Engineer: The target is adenosylcobinamide kinase from Alkalicoccus, possibly one domain of it: MITFISGGARSGKSSFAEKEVLKQSPAPVFIATSSRSDEEMIFRIEKHQKDRASAFITKEAEFHIEDTLKQAALGEVLLVDCLTVWLNEAMFQQKKTKAEIMDIVENWCEIISAKDLNATFVSNDINEGGLPPDPGTQAYVEVLEKIHRKIIAHAEKVIQVRAGIPHYWKEGKL

The starting minibinder is: SLLQEVLKELYKTVKEYVKEGKFEKVEEVYKETYEKYKDNKEISEAIQYELRFFLMVKPYLKN

The two are predicted to dock like this:
């Protein structure tokens, strides 16, 4: 099962996602997509590693989310936070093409299905806060939208969080 | 906050229209809410993002 959660940087989406995942398992896996340029992500990774006293099992996957999914136990509950940080790493450090990135994301969906994983993906709303017109940023936004559409197509739950208020767009079996 | 109150009421209305498959009404509600609050930058920008997200997710809301 796939759950997709989107929201702005200060929306409460990560706290909401953690609460939703903890309803599914007392010891879910947190897949961290670390970024040295994201102070909030750095603080959150450190908090999860030291705070909460092992509610989450942290895996610092960075780019290698696929490997972490392959190593997960059958039916394991996972939280991936966040896709925007992952994509920044994939495009600008790993130098992956759009086609390679979309194949990688498709492989995540296939692994999740094959192993009956319960994965929650957290991402940012597209165009939140306005985007610079430079070609690199425009290419990033285009690929991010395609990733969101692909995950939403496979997701049973789609939730948007804004100002702490969740909106349930897709709630699984209607 | 005012934003939170606007979002709570908007989401109730939108949820009902989605359940009924009235997607044109969803778009109308967002546009009407934007016009009502267009002089409030925080709210009007939030409504624009909400409408954009709806348009992205709409193909996957069928039935």
């Amino acid at each position: 099962m796939i759950t997709f959660i989107s929201g702005g940087a200060r929306s409460g989406k990560s706290s909401f996602a953690e609460k939703e995942v903890l309803k599914q398992s007392p010891a879910p896996v947190f897949i961290a997509t670390s970024s040295r340029s994201d102070e909030e992500m750095i603080f959150r990774i450190e908090k999860h590693q030291k705070d909460r006293a092992s509610a989450f099992i942290t895996k610092e996957a960075e780019f290698h989310i696929e490997d972490t999914l392959k190593q997960a136990a059958l039916g394991e509950v996972l939280l991936v936070d966040c896709l925007t940080v992952w994509l920044n790493e994939a495009m600008f450090q790993q130098k992956k093409t759009k086609a390679e990135i979309m194949d990688i994301v498709e492989n995540w969906c296939e692994i999740i299905s094959a192993k009956d994983l319960n994965a929650t993906f957290v991402s940012n709303d597209i165009n939140e806060g306005g985007l610079p017109p430079d070609p690199g940023t425009q290419a990033y936004v285009e690929v991010l939208e395609k990733i969101h559409r692909k995950i939403i197509a496979h997701a049973e739950k789609v939730i948007q969080v804004r100002a702490g208020i969740p909106h349930y767009w897709k709630e699984g079996k209607l | 906050s005012l934003l939170q109150e606007v979002l709570k009421e908007l989401y109730k209305t939108v949820k009902e229209y989605v359940k009924e498959g009235k997607f044109e009404k969803v778009e109308e509600v967002y546009k009407e809410t934007y016009e009502k609050y267009k002089d409030n930058k925080e709210i009007s920008e939030a409504i624009q993002y909400e409408l954009r997200f709806f348009l992205m997710v709409k193909p996957y809301l069928k039935n």

Where do they meet?

Analyst: Mainly the binder's first and third helices lie against target strands carrying Phe4, Val158, Arg162, His167 and Trp169. The third also reaches a target helix bearing Arg149 and Ile152. All structures and outcomes here are computed predictions, and none has been confirmed by experiment.

Engineer: What do the binder mutations Y30Q and A46M do?

Analyst: This variant is predicted to bind worse. In helix 2, Tyr30 rests against target Trp169, which glutamine only grazes. Met46 in helix 3 makes fuller contact with target Arg162, but perhaps too little to offset the lost ring.

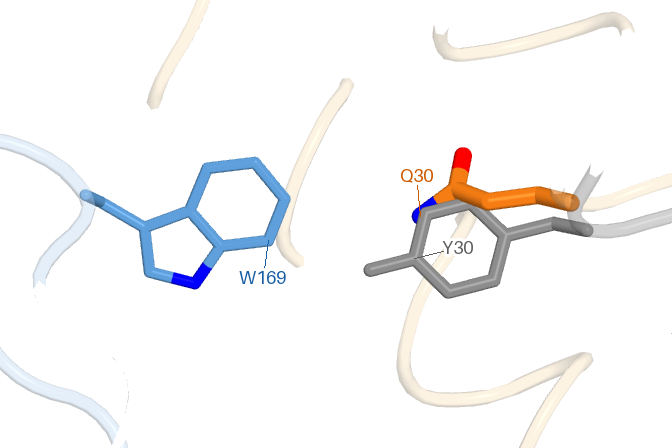
Y30Q beside target Trp169, with the old side chain gray, the new one orange and the target blue. Throughout, dashed lines are the polar contacts of just the one model drawn; some don't hold up in repeat predictions, and the text doesn't count them.

Engineer: What about V14K and K15R in helix 1?

Analyst: The pair is expected to enhance affinity and enters the parent sequence, the best design so far. Lys14 keeps valine's contacts with target His167 and Trp169, adding hydrogen bonds to His167 and the Tyr168 backbone. Arg15 retains the salt bridge to target Glu171 and also lies against it. Either mutation could be responsible.

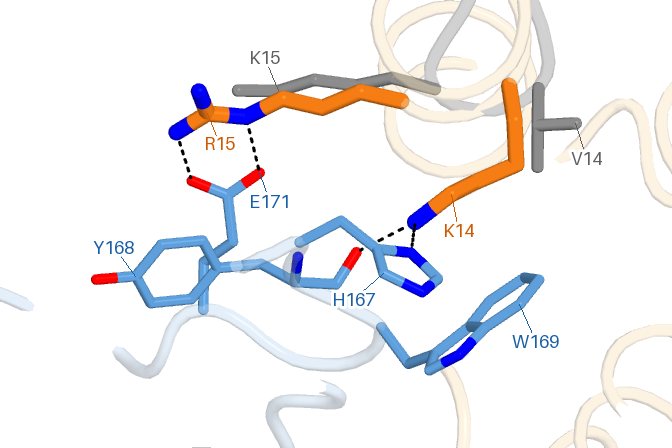
V14K and K15R with target His167, Tyr168, Trp169 and Glu171.

Engineer: And Y11S, in the same helix?

Analyst: It is predicted to be beneficial and is carried forward. Tyr11 touched target Ile165 and hydrogen-bonded to His167. Serine stays against His167 and bonds to the target's Pro166 backbone. Binder Leu7 and Arg15 gain contacts, although Lys14 loses its His167 bond. The smaller residue may let the helix settle closer.

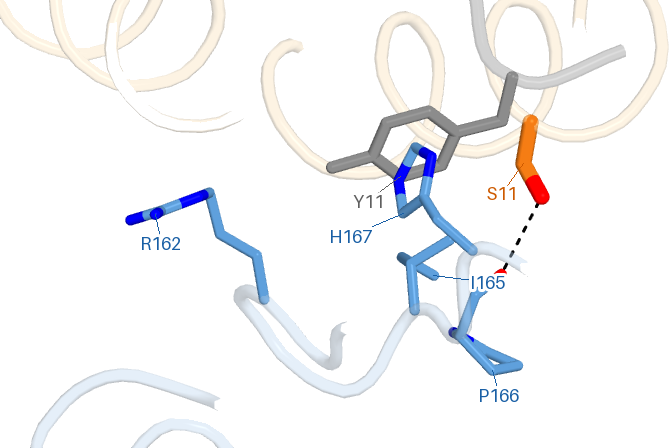
Y11S with target Arg162, Ile165, Pro166 and His167.

Engineer: How does R15V with Y49K fare?

Analyst: By the model, it is far less likely to bind. Valine gives up Arg15's contact with target Tyr168 and its bridge to Glu171. In helix 3, Lys49 trades a hydrogen bond to the target's Gly129 backbone for a salt bridge with Glu128, but sits near the positive Arg162. Both mutations may cost something.

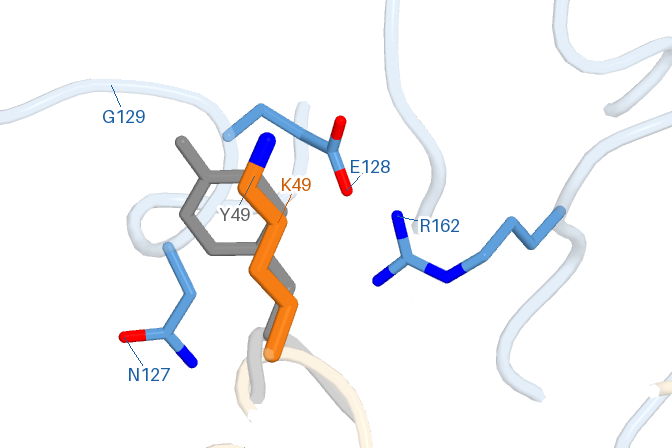
Y49K with target Asn127, Glu128, Gly129 and Arg162.

Engineer: What does R15Y do alone?

Analyst: It is expected to reduce affinity. Tyrosine holds neither target Tyr168 nor Glu171 steadily, which suggests that bulk cannot replace arginine's flexible reach and charge.

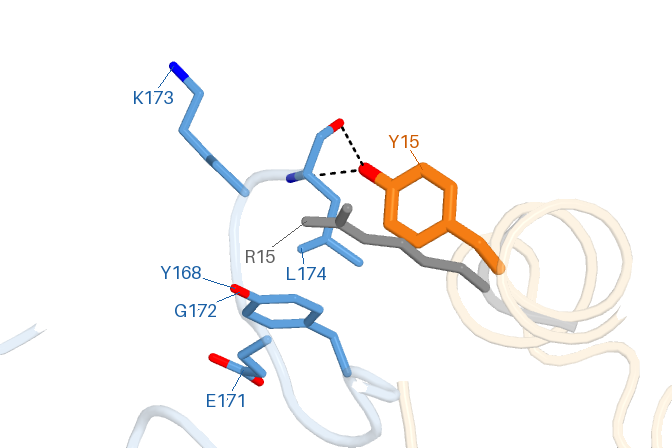
R15Y with target Tyr168, Glu171 and Lys173.

Engineer: And T13I?

Analyst: The mutation is predicted to be neutral, so the parent sequence stays. Neither residue at this helix 1 position makes lasting contact with the target.

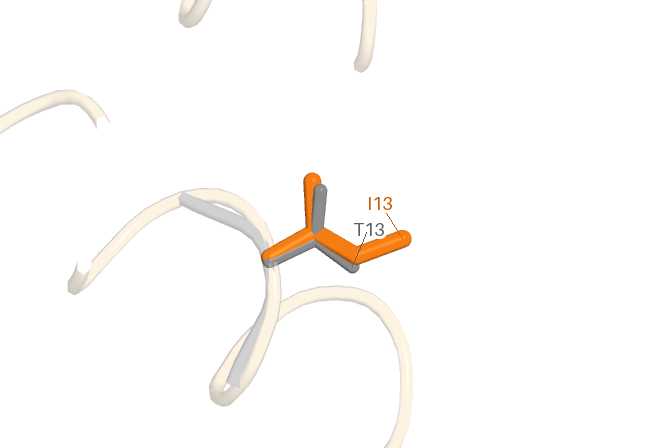
T13I, with no target residue near enough to draw.

Engineer: What happens with R15T?

Analyst: Predicted binding is much worse. Threonine only brushes target Tyr168, and the Glu171 salt bridge disappears, as one would expect of a short, uncharged side chain. Binder Leu7 also loses touch with target His167.

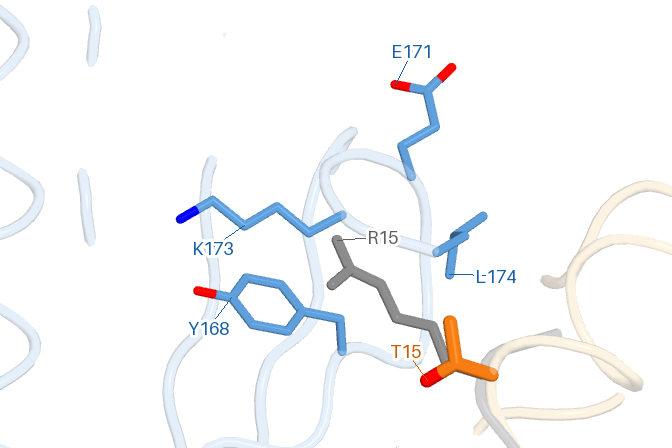
R15T with target Tyr168, Glu171, Lys173 and Leu174.

Engineer: How about Q4Y with F53Y?

Analyst: Together they are predicted to be strongly deleterious. In helix 1, Tyr4 meets target Ile165 but loses glutamine's hydrogen bond to the Ala163 backbone. In helix 3, Phe53 sits among target Phe4, Ser6, Val158, Gln160 and Trp169. Tyrosine bonds to Ser6 but loses Phe4 and Val158. Its hydroxyl may displace the ring from these nonpolar partners, though the two mutations' effects cannot be separated.

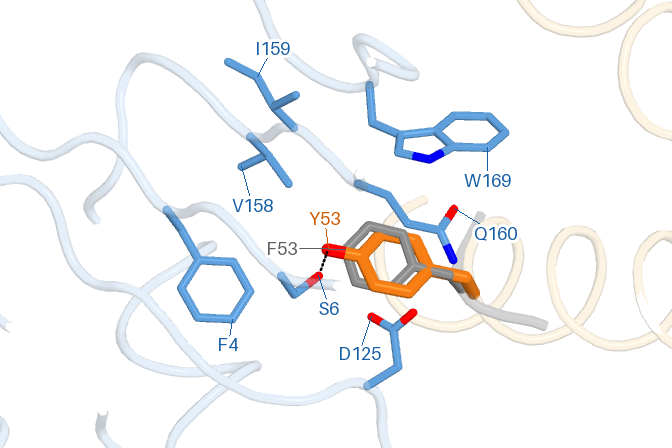
F53Y with target Phe4, Ser6, Val158, Gln160 and Trp169.

Engineer: And R15I with V57H?

Analyst: A large drop in affinity is expected. Ile15 touches target Glu171 but cannot form arginine's salt bridge. In helix 3, Val57 contacts target Ile152 and Val158, while histidine keeps only Ile152. A polar ring may suit that greasy patch poorly.

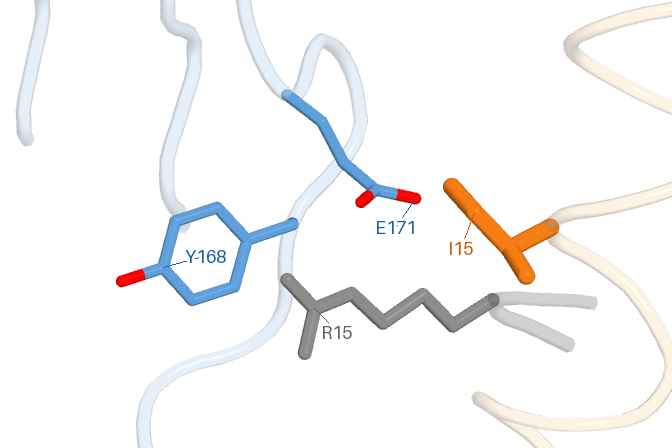
R15I with target Tyr168 and Glu171.

Engineer: What of L7T and F53L?

Analyst: This variant is much less likely to bind, by the model. In the parent sequence, Leu7 of helix 1 lies against target Arg162, Ile165 and His167, and Phe53 fills the pocket by target Phe4. Shrinking both plausibly removes nonpolar packing, but the binder cannot be placed reliably, so its new contacts are unknown.

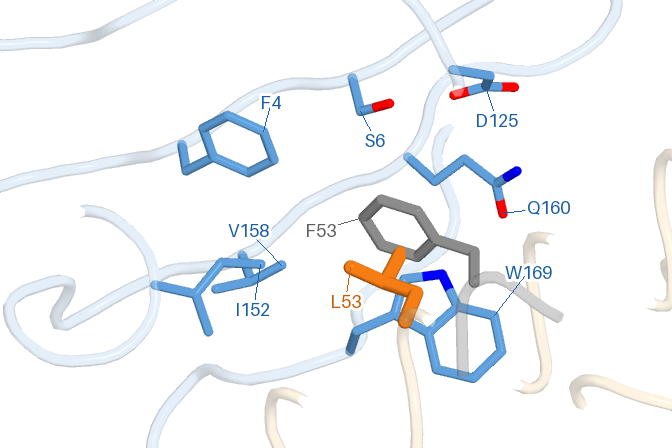
F53L with target Phe4, Ile152, Val158 and Trp169.

Engineer: And K8F with F53D?

Analyst: It is predicted to bind far worse. Lys8 in helix 1 touched target Ile165, but no dependable arrangement emerges for the variant. Burying a charge in place of the Phe53 ring is a likely penalty, though K8F may contribute.

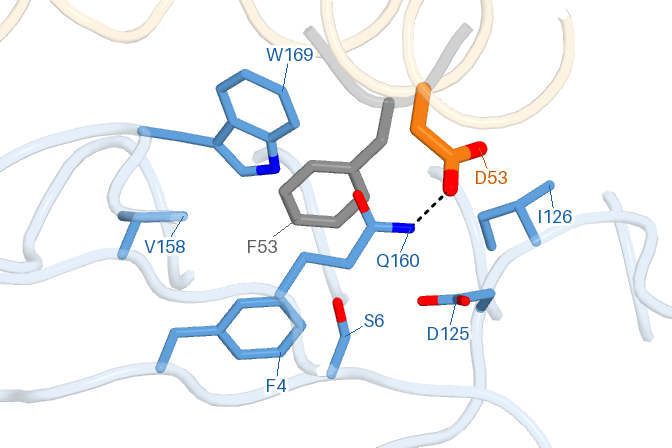
F53D with target Phe4, Asp125, Val158 and Trp169.

Engineer: What do R15F and Y60Q give?

Analyst: They are expected to reduce affinity sharply. Phe15 lies against target Tyr168, Trp169 and Glu171, but without a salt bridge. In helix 3, Gln60 keeps tyrosine's contacts with target Ile152 and Ala153 and loses Arg149. The new ring contacts apparently do not compensate.

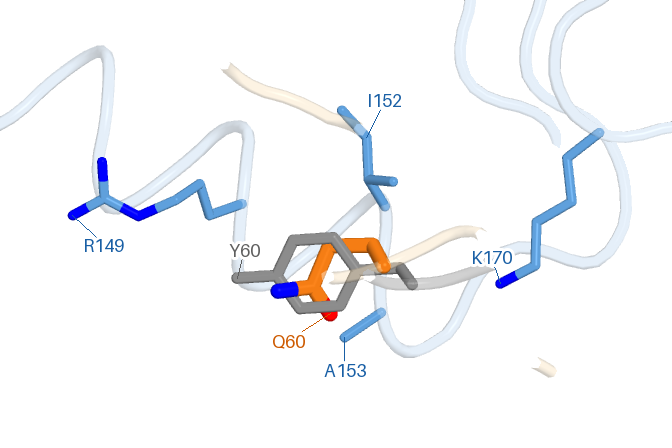
Y60Q with target Arg149, Ile152, Ala153 and Lys170.

Engineer: How about E50L and M56L, both in helix 3?

Analyst: This variant is predicted to bind better and becomes the parent sequence. Leu50 stays against target Arg162 and His167, giving up glutamate's salt bridge and hydrogen bond to them. Leu56 keeps methionine's contact with target Arg149 and adds Glu145 and Ile152. Binder Val57 and Leu61 now reach target Trp169, and binder Tyr49 gains a backbone hydrogen bond to target Gln160. Better nonpolar fit may outweigh the lost polar bonds, but neither mutation can be credited alone.

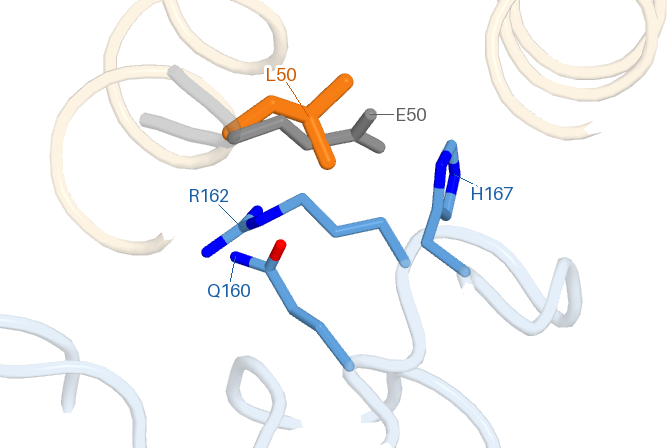
E50L with target Gln160, Arg162 and His167.

Engineer: And Q4H with V18L, in helix 1?

Analyst: The pair is predicted to be deleterious. Like glutamine, His4 bonds to the target's Ala163 backbone and touches Ile165. Leu18, like valine, meets target Trp169, although binder Leu61 loses that ring. The contacts at the mutated positions do not explain the decline.

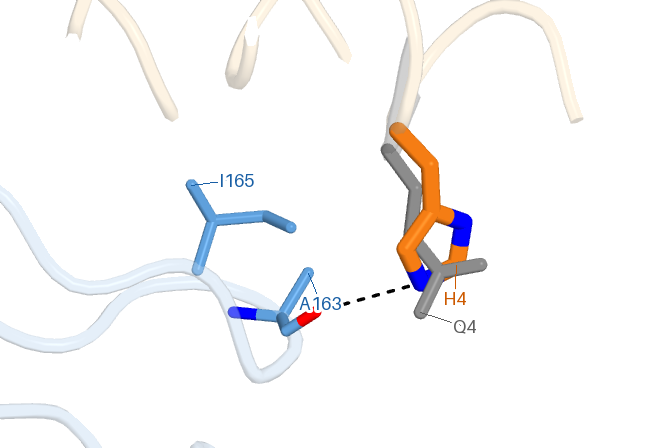
Q4H with target Ala163 and Ile165.

Engineer: What does V18L do by itself?

Analyst: It too is predicted to bind worse, so Q4H is not needed to explain the previous result. Again Leu18 touches target Trp169 while binder Leu61 loses it. The larger side chain may disturb the packing around that ring.

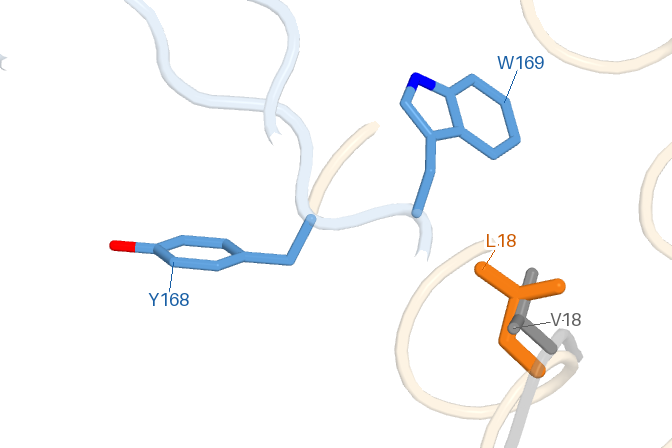
V18L with target Tyr168 and Trp169.

Engineer: What about K14V with L50P?

Analyst: Binding becomes far less likely, by the model. Val14 keeps contact with target Trp169 but loses lysine's bond to the Tyr168 backbone. Where Leu50 rested on target Arg162 and His167, proline only skims Gln160, His167 and Trp169. It may also distort helix 3.

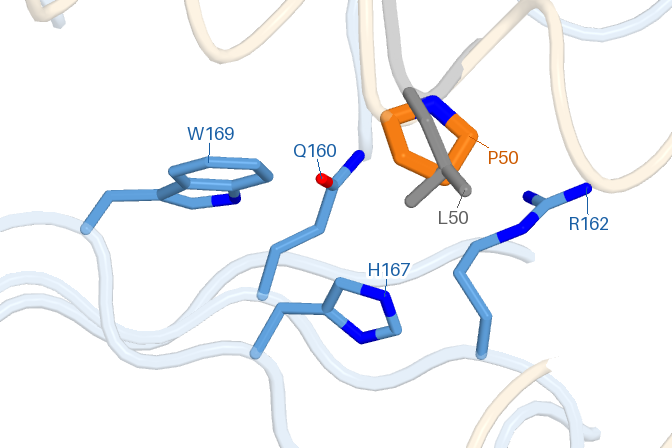
L50P with target Gln160, Arg162, His167 and Trp169.

Engineer: And Y30V with L56H?

Analyst: These are expected to reduce affinity. Val30 still touches target Trp169. His56 makes a backbone hydrogen bond to target Arg149 but loses leucine's packing against Glu145, Arg149 and Ile152. That loss is a plausible cause, though removing the Tyr30 ring may also matter.

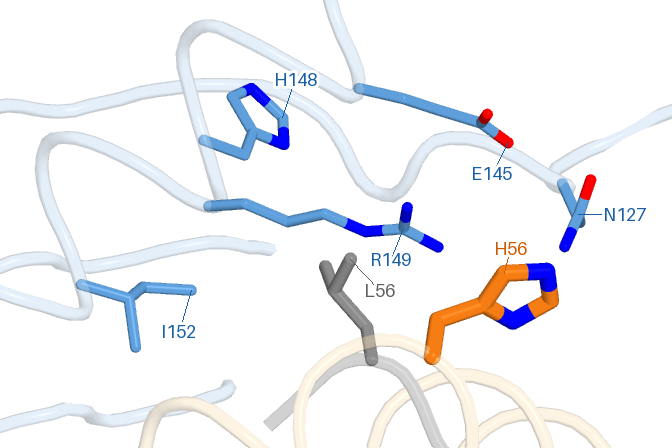
L56H with target Glu145, His148, Arg149 and Ile152.

Engineer: Which design comes out best overall?

Analyst: The one carrying Y11S, V14K, K15R, E50L and M56L, which is predicted to bind far better than the start: SLLQEVLKELSKTKREYVKEGKFEKVEEVYKETYEKYKDNKEISEAIQYLLRFFLLVKPYLKN

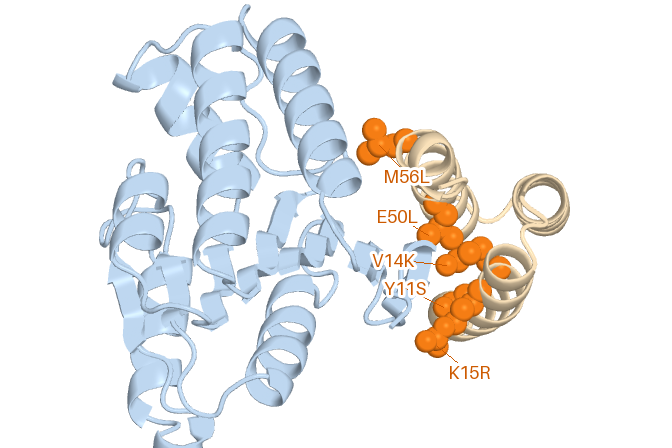
The whole final complex, with the target pale blue, the binder pale orange and side chains that differ from the start as orange spheres.

Engineer: What does this target want from a binder?

Analyst: The predictions favor a nonpolar core, with binder Phe53 in the pocket by target Phe4 and Val158, and binder Val18, Val26, Tyr30, Phe54, Val57 and Leu61 around target Trp169. Leucines at binder positions 50 and 56 are favored as a pair. Along helix 1, they favor polar side chains that reach the target's backbone: Gln4 to Ala163, a small Ser11 to Pro166, and Lys14 to Tyr168. Binder position 15 does best with a long, positive side chain for target Glu171.

The clearest things to avoid are uncharged residues at 15 and leucine at 18. On the less certain evidence of paired mutations, the predictions also disfavor replacing Phe53, putting proline at 50, and placing polar residues such as glutamine or histidine in the packing positions 30, 56, 57 and 60.